# Swap by swap: a minibinder for a Clostridium SUKH-4 immunity protein

The target is a SUKH-4 immunity protein from Clostridium.

Target sequence: MLNLENYKCWIDKRENLVYPQYILEEYKIPENIINILAEIGLPKKAEPFLWFLTINEGALKRLHKFYEPENEDGANEFKEEYLKKFIVLGKTSGHALCLDERLQVVYVNYMDFTEYFVNETLEELLEFILAFDNMVKKIQERYKENTDYLDCITDDDIGILKESIKNITNESLEKYEFWNESIEFLEEQIEYQ

Starting binder: MSEEEKLKRKLMLKELDFNLADMKSDLLKALAESDDGDDVDDIILFFKRYLKFIIFHVVKKYR

Modelled complex:
């Protein structure tokens, strides 16, 4: 369960953003999620490879509007009924990071609209982000503060991250497509050190 | 190269081109909005890691 006091302390130390509460209420988002999105905030960016958007950048648009095609011929495979189910919060690797109809966190590929599971809830996403940040901080404590953690990360560091994630969730880790890809990336970076 | 391999390469290059253009836009915006020299170093390090991940993601998808 996300520790809101700890998260608030973490968010206050970095560039962050909030959303207008009236828009969130129109989407029937629960009060606990509105408190995070409208009051406490989201980080502008977070390891690993997450970028949260402002309203002006497209946050809180339905995905069909966010991915509105540039093709002026109109001969595209736009799936309005499918895409309108998603509310944009951010992006990863250029793909929209969204809340789905069940308020799960997914990202959706801009080219083929395949969705990939990120987290069961926004709160769980933030718990995983904090766990990842803790790993990064521990790596940096061993070296200079501005050391690129990818140059120094070890298999033991990844093991600690995996254990932290397992303590947060009751789900099988194989469900977490985004996090599994992120961990695989870290494992590959060790080979290139 | 087979026709399938040629198509994969075209799709990979198209996705990579989009992802890199999007990242470039975000990087330049972040740098332009920065008020602090220390923030600039952190921004650059974050985007260096992000670039590595984008390449990993796209190459793996079309491998």
């Amino acid at each position: 369960m996300l520790n809101l006091e700890n998260y608030k302390c973490w968010i206050d130390k970095r560039e962050n953003l909030v959303y207008p509460q009236y828009i969130l209420e129109e989407y029937k988002i629960p009060e606990n999620i509105i408190n995070i999105l409208a009051e406490i905030g989201l980080p502008k960016k977070a390891e690993p490879f997450l970028w949260f958007l402002t309203i002006n950048e497209g946050a809180l648009k339905r995905l069909h509007k966010f991915y509105e095609p540039e093709n002026e011929d109109g001969a595209n495979e736009f799936k309005e009924e499918y895409l309108k189910k998603f509310i944009v919060l951010g992006k990863t690797s250029g793909h929209a990071l969204c809340l789905d109809e069940r308020l799960q966190v997914v990202y959706v590929n801009y080219m083929d609209f395949t969705e990939y599971f990120v987290n069961e809830t926004l709160e769980e996403l933030l718990e995983f982000i904090l766990a990842f940040d803790n790993m990064v901080k521990k790596i940096q404590e061993r070296y200079k503060e501005n050391t690129d953690y990818l140059d120094c990360i070890t298999d033991d560091d990844i093991g600690i991250l995996k254990e932290s994630i397992k303590n947060i969730t009751n789900e099988s880790l194989e469900k977490y497509e985004f996090w599994n890809e992120s961990i695989e990336f870290l494992e590959e970076q060790i080979e290139y050190q | 190269m087979s026709e399938e391999e040629k198509l994969k390469r075209k799709l990979m290059l198209k996705e990579l081109d989009f992802n890199l253009a999007d990242m470039k836009s975000d990087l330049l915006k972040a740098l332009a909005e920065s008020d602090d020299g220390d923030d600039v170093d952190d921004i650059i390090l974050f985007f260096k890691r992000y670039l590595k991940f984008i390449i990993f993601h796209v190459v793996k998808k079309y491998r």

All structures and binding outcomes here are computational predictions from modelled complexes of target and binder, not measurements.

## Step 1: K52N

K52N is expected to weaken the complex. Both lysine and asparagine touch the target's Phe185 from the binder's second helix, so the contacts don't explain the loss. Lysine's longer hydrocarbon stem may cover the ring better.

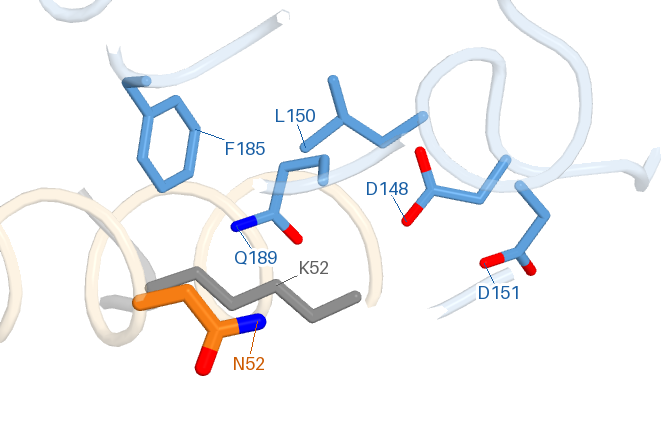
K52N near target Phe185, with the old side chain gray, the new one orange and target residues blue. Dashes in these pictures mark polar contacts in a single prediction; a bond that most other predictions lack is treated as absent in the text.

## Step 2: N19Q+D26W+I43L+K61R

This variant's predicted affinity comes out behind the starting design's. In the first helix, Trp26 reaches the target's Lys44, Trp51, Leu53 and Glu57 but gives up Asp26's salt bridge to Lys91. Gln19 meets target Ser93, Leu43 meets Lys45, and Arg61 keeps the bridge to Asp112 while bonding to Tyr116. Binder Glu15 loses its hydrogen bond to Asn109. The lost polar pairings may outweigh the gains.

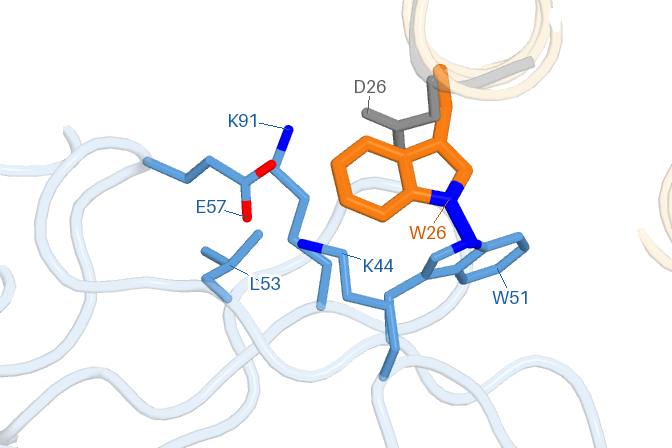
D26W among target Lys44, Trp51, Leu53, Glu57 and Lys91.

## Step 3: E15N+K52A+F53L+F56Y

Given these swaps, modelled binding drops sharply. Asn15 lacks Glu15's hydrogen bonds to the target's His95 and Asn109. Ala52, Leu53 and Tyr56 still touch target Phe185, but Leu53 loses Glu181 and Tyr56 loses Glu184, while binder His57 also leaves Glu181. Both helices are affected, so no single swap takes the blame.

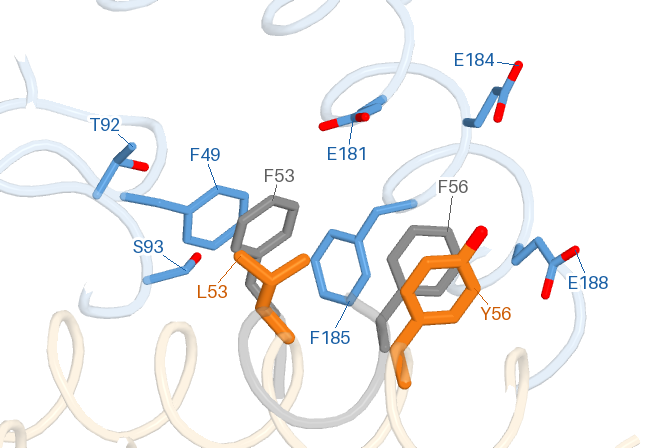
F53L and F56Y near target Phe49, Glu181, Glu184 and Phe185.

## Step 4: A30P+R49Q+I54V+K61A

Once these swaps are made, the binder is predicted to grip far more loosely than the starting design. Arg49 bridges the target's Glu47 and Asp148, whereas neutral Gln49 loses Glu47 and only hydrogen-bonds to Asp148. Ala61 abandons the bridge to target Asp112, and Val54 settles against Ser93. Removing positive charge opposite acids plausibly hurts, and Pro30 may distort the first helix.

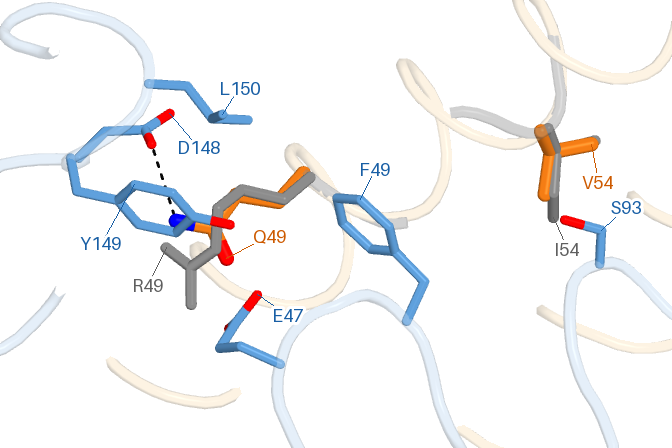
R49Q and I54V with target Glu47, Ser93 and Asp148.

## Step 5: E15M

The E15M variant shows essentially unchanged computed binding. Methionine gives up the hydrogen bonds to target His95 and Asn109, but lies against His95, Tyr110 and Met111, and its backbone bonds to Tyr110. Nonpolar contact seems to compensate. The starting design stays.

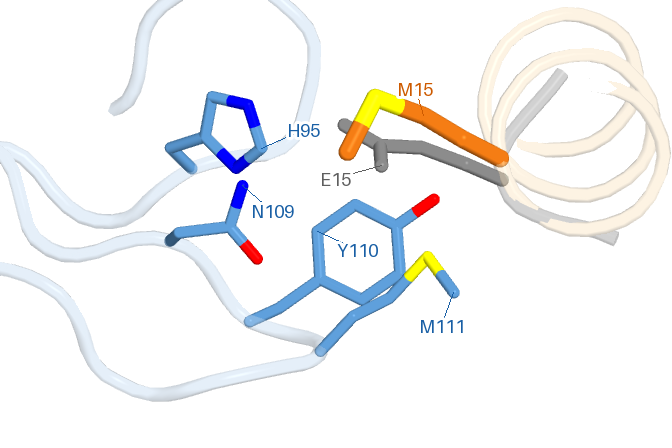
E15M beside target His95, Asn109, Tyr110 and Met111.

## Step 6: N19S

Predicted affinity increases following N19S. Asn19, in the first helix, only grazes the target loop around Ser93, whereas serine hydrogen-bonds to that residue's backbone. Binder Phe18 now meets His95, and Asp22 bonds to the Gly94 backbone. The smaller side chain probably lets the helix sit more snugly. This becomes the best design so far.

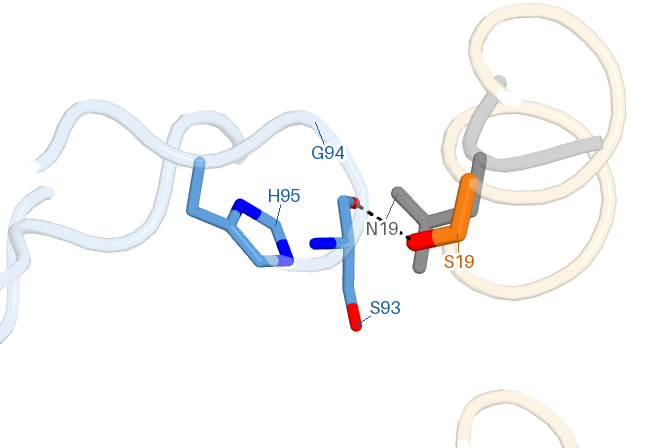
N19S beside target Ser93, Gly94 and His95.

## Step 7: F18Y

F18Y is expected to leave the complex about as strong. The first-helix ring stays against the target's Gly94, His95 and Tyr110, gaining a hydrogen bond to the Gly94 backbone but losing Met111. The trade appears even, and Phe18 stays.

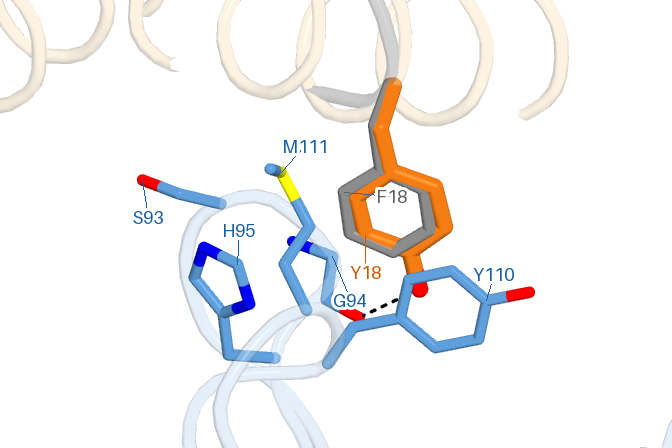
F18Y among target Gly94, His95, Tyr110 and Met111.

## Step 8: M1L+E15D+D22S+K29Q

This variant's modelled affinity comes out ahead of the best design so far. Asp15 keeps the hydrogen bonds to target His95 and Asn109 with a shorter side chain. Ser22 and Gln29 replace salt bridges with hydrogen bonds to the target's Lys91 and Glu57, respectively, while Leu1 makes no lasting contact. Binder Ser19 adds a bond to His95, and Ala30 reaches Trp51.

The first helix may fit more closely, though no swap can be credited alone. All four are carried forward, along with N19S.

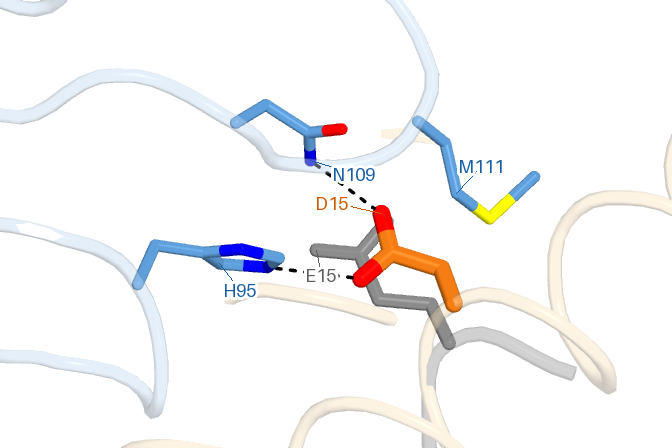
E15D beside target His95, Asn109 and Met111.

## Step 9: L45H

Given L45H, predicted binding drops. Either side chain merely brushes the target's Asn146 and Asp148, so the contacts offer no explanation. Leucine's stronger preference for helices might steady the second helix.

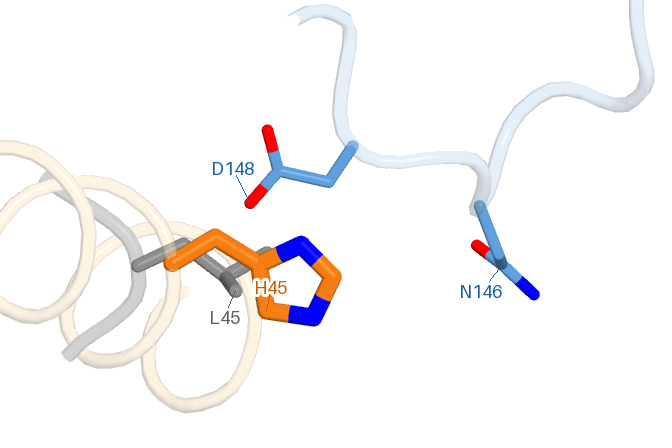
L45H near target Asn146 and Asp148.

## Step 10: K60N

Once K60N is made, the binder is expected to grip about as tightly as the best design so far. Near the end of the second helix, Lys60 bridges target Glu184, which asparagine does not engage. That bridge seems dispensable, perhaps because water competes for it. Lys60 is nonetheless retained.

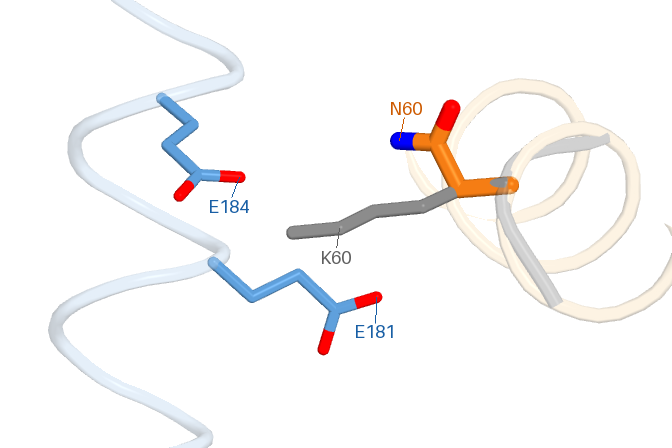
K60N near target Glu181 and Glu184.

## Step 11: S19D+Q29N+A30E+R49L

This variant shows greatly reduced computed binding. It cannot be placed reliably on the target, so only the old contacts offer clues. Leucine cannot reproduce Arg49's bridges to target Glu47 and Asp148. Asp19 and Glu30 put charge where small residues meet the target's Ser93 and Trp51, and Asn29 may fall short of Glu57.

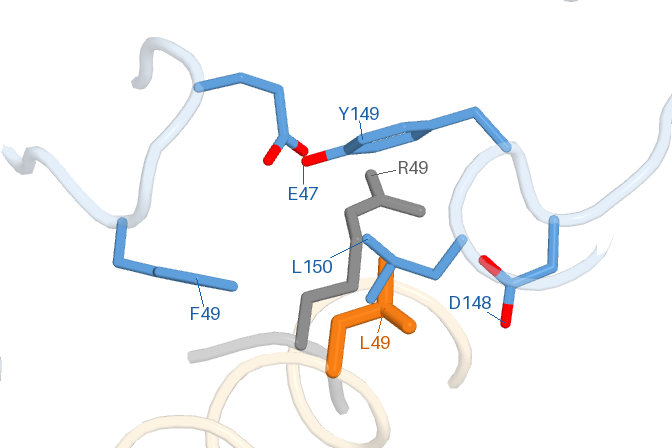
R49L with target Glu47, Phe49, Asp148, Tyr149 and Leu150.

## Step 12: L11T

Predicted affinity is maintained following L11T. Leucine and threonine both just skim target Met111 from the first helix, so little seems at stake. Leu11 stays.

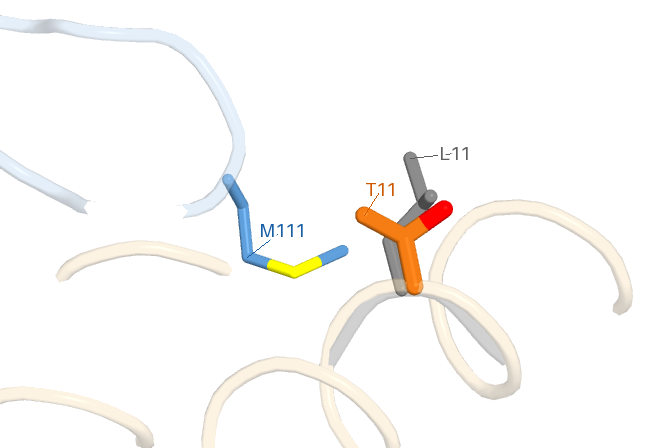
L11T near target Met111.

## Step 13: Y50F

Y50F is expected to weaken the complex. The ring still rests against the target's Phe49, Thr92 and Ser93, but the hydrogen bonds to the Ser93 and Gly94 backbone disappear. Binder Phe46 also loses Leu50 and Trp51. The hydroxyl probably fastens the second helix to this loop.

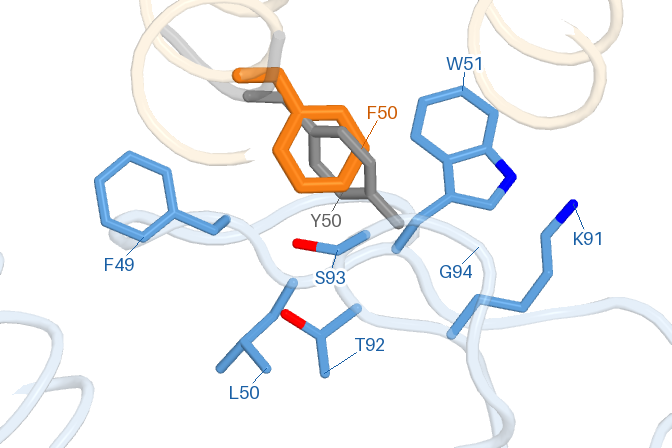
Y50F beside target Phe49, Thr92, Ser93 and Gly94.

## Step 14: K14I+L45E+F53L+F56G

This variant's predicted affinity comes out far behind the best design so far, and its placement is too uncertain to read new contacts. Phe53 and Phe56 together cover the target helix around Phe185. Leucine offers less surface, while glycine has no side chain and destabilizes helices. Glu45 might also repel target Asp148, and Ile14 replaces the lysine touching Met111. These effects cannot be separated.

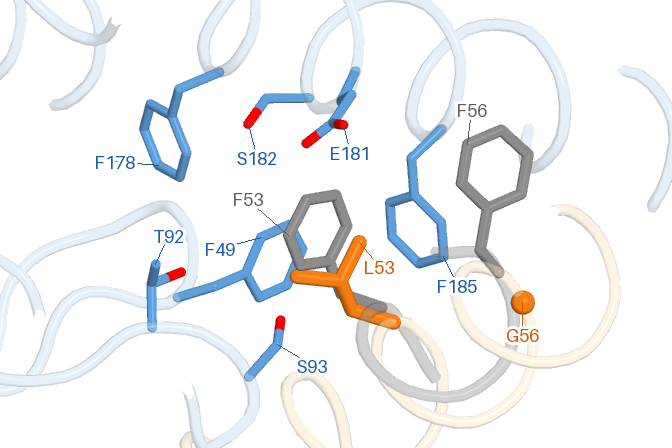
F53L and F56G with target Phe49, Phe178, Glu181 and Phe185.

## Step 15: F47L

Given F47L, modelled binding drops. Leucine still touches target Trp51 from the second helix, but presumably matches its flat indole less well than an aromatic ring does. Neighbouring binder Phe46 also loses target Leu50 while gaining Ala46.

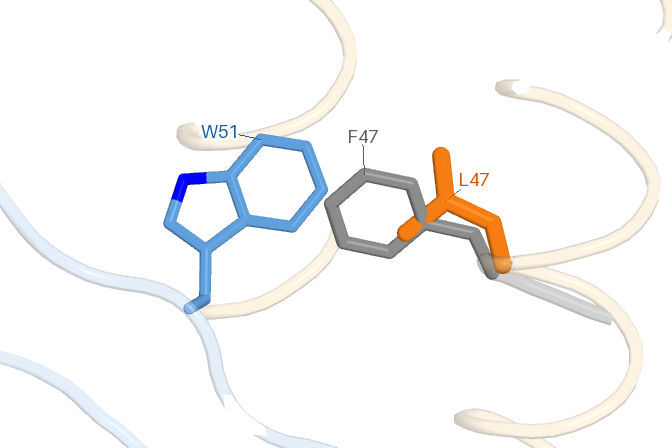
F47L against target Trp51.

## The final design

The best design overall comes from step 8 and carries M1L+E15D+N19S+D22S+K29Q. It is predicted to bind far better than the start, with a confidently modelled interface.

Final binder: LSEEEKLKRKLMLKDLDFSLASMKSDLLQALAESDDGDDVDDIILFFKRYLKFIIFHVVKKYR

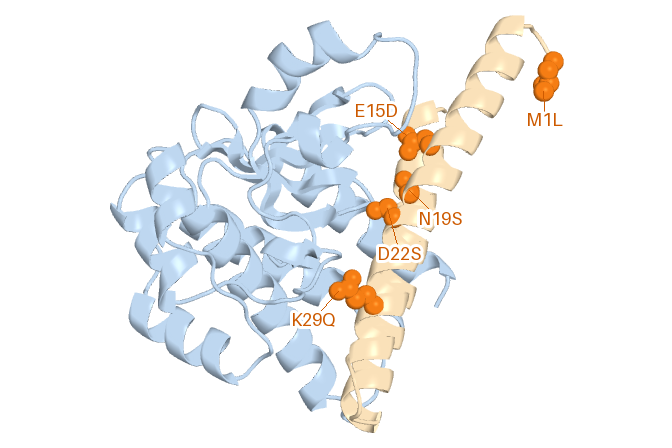
The final complex, with the target pale blue, the binder pale orange and side chains that differ from the start as orange spheres.

## What this target wants

Along the binder's first helix, the predictions favor small polar side chains facing the target's Lys91 to His95 stretch. Ser19 has the clearest support, while Asp15 and Ser22 are supported only as a group with Gln29, which faces target Glu57. Asp26 supplies a negative partner for target Lys91.

On the second helix, they favor aromatic rings: Phe46 and Phe47 against target Trp51, Tyr50 with its hydroxyl at the Ser93 and Gly94 backbone, and Phe53 and Phe56 over Phe185. Positive Arg49 suits the target's Glu47 and Asp148, and Lys61 suits Asp112, although positions 49, 53, 56 and 61 change only alongside other swaps.

Binder positions 11, 15, 18 and 60 allow some variation. The predictions argue against removing Tyr50's hydroxyl, trading Phe47 for leucine, or placing histidine at 45 or asparagine at 52. More tentatively, they disfavor neutralizing Arg49, shrinking the rings at 53 and 56, and putting proline or glycine inside the helices.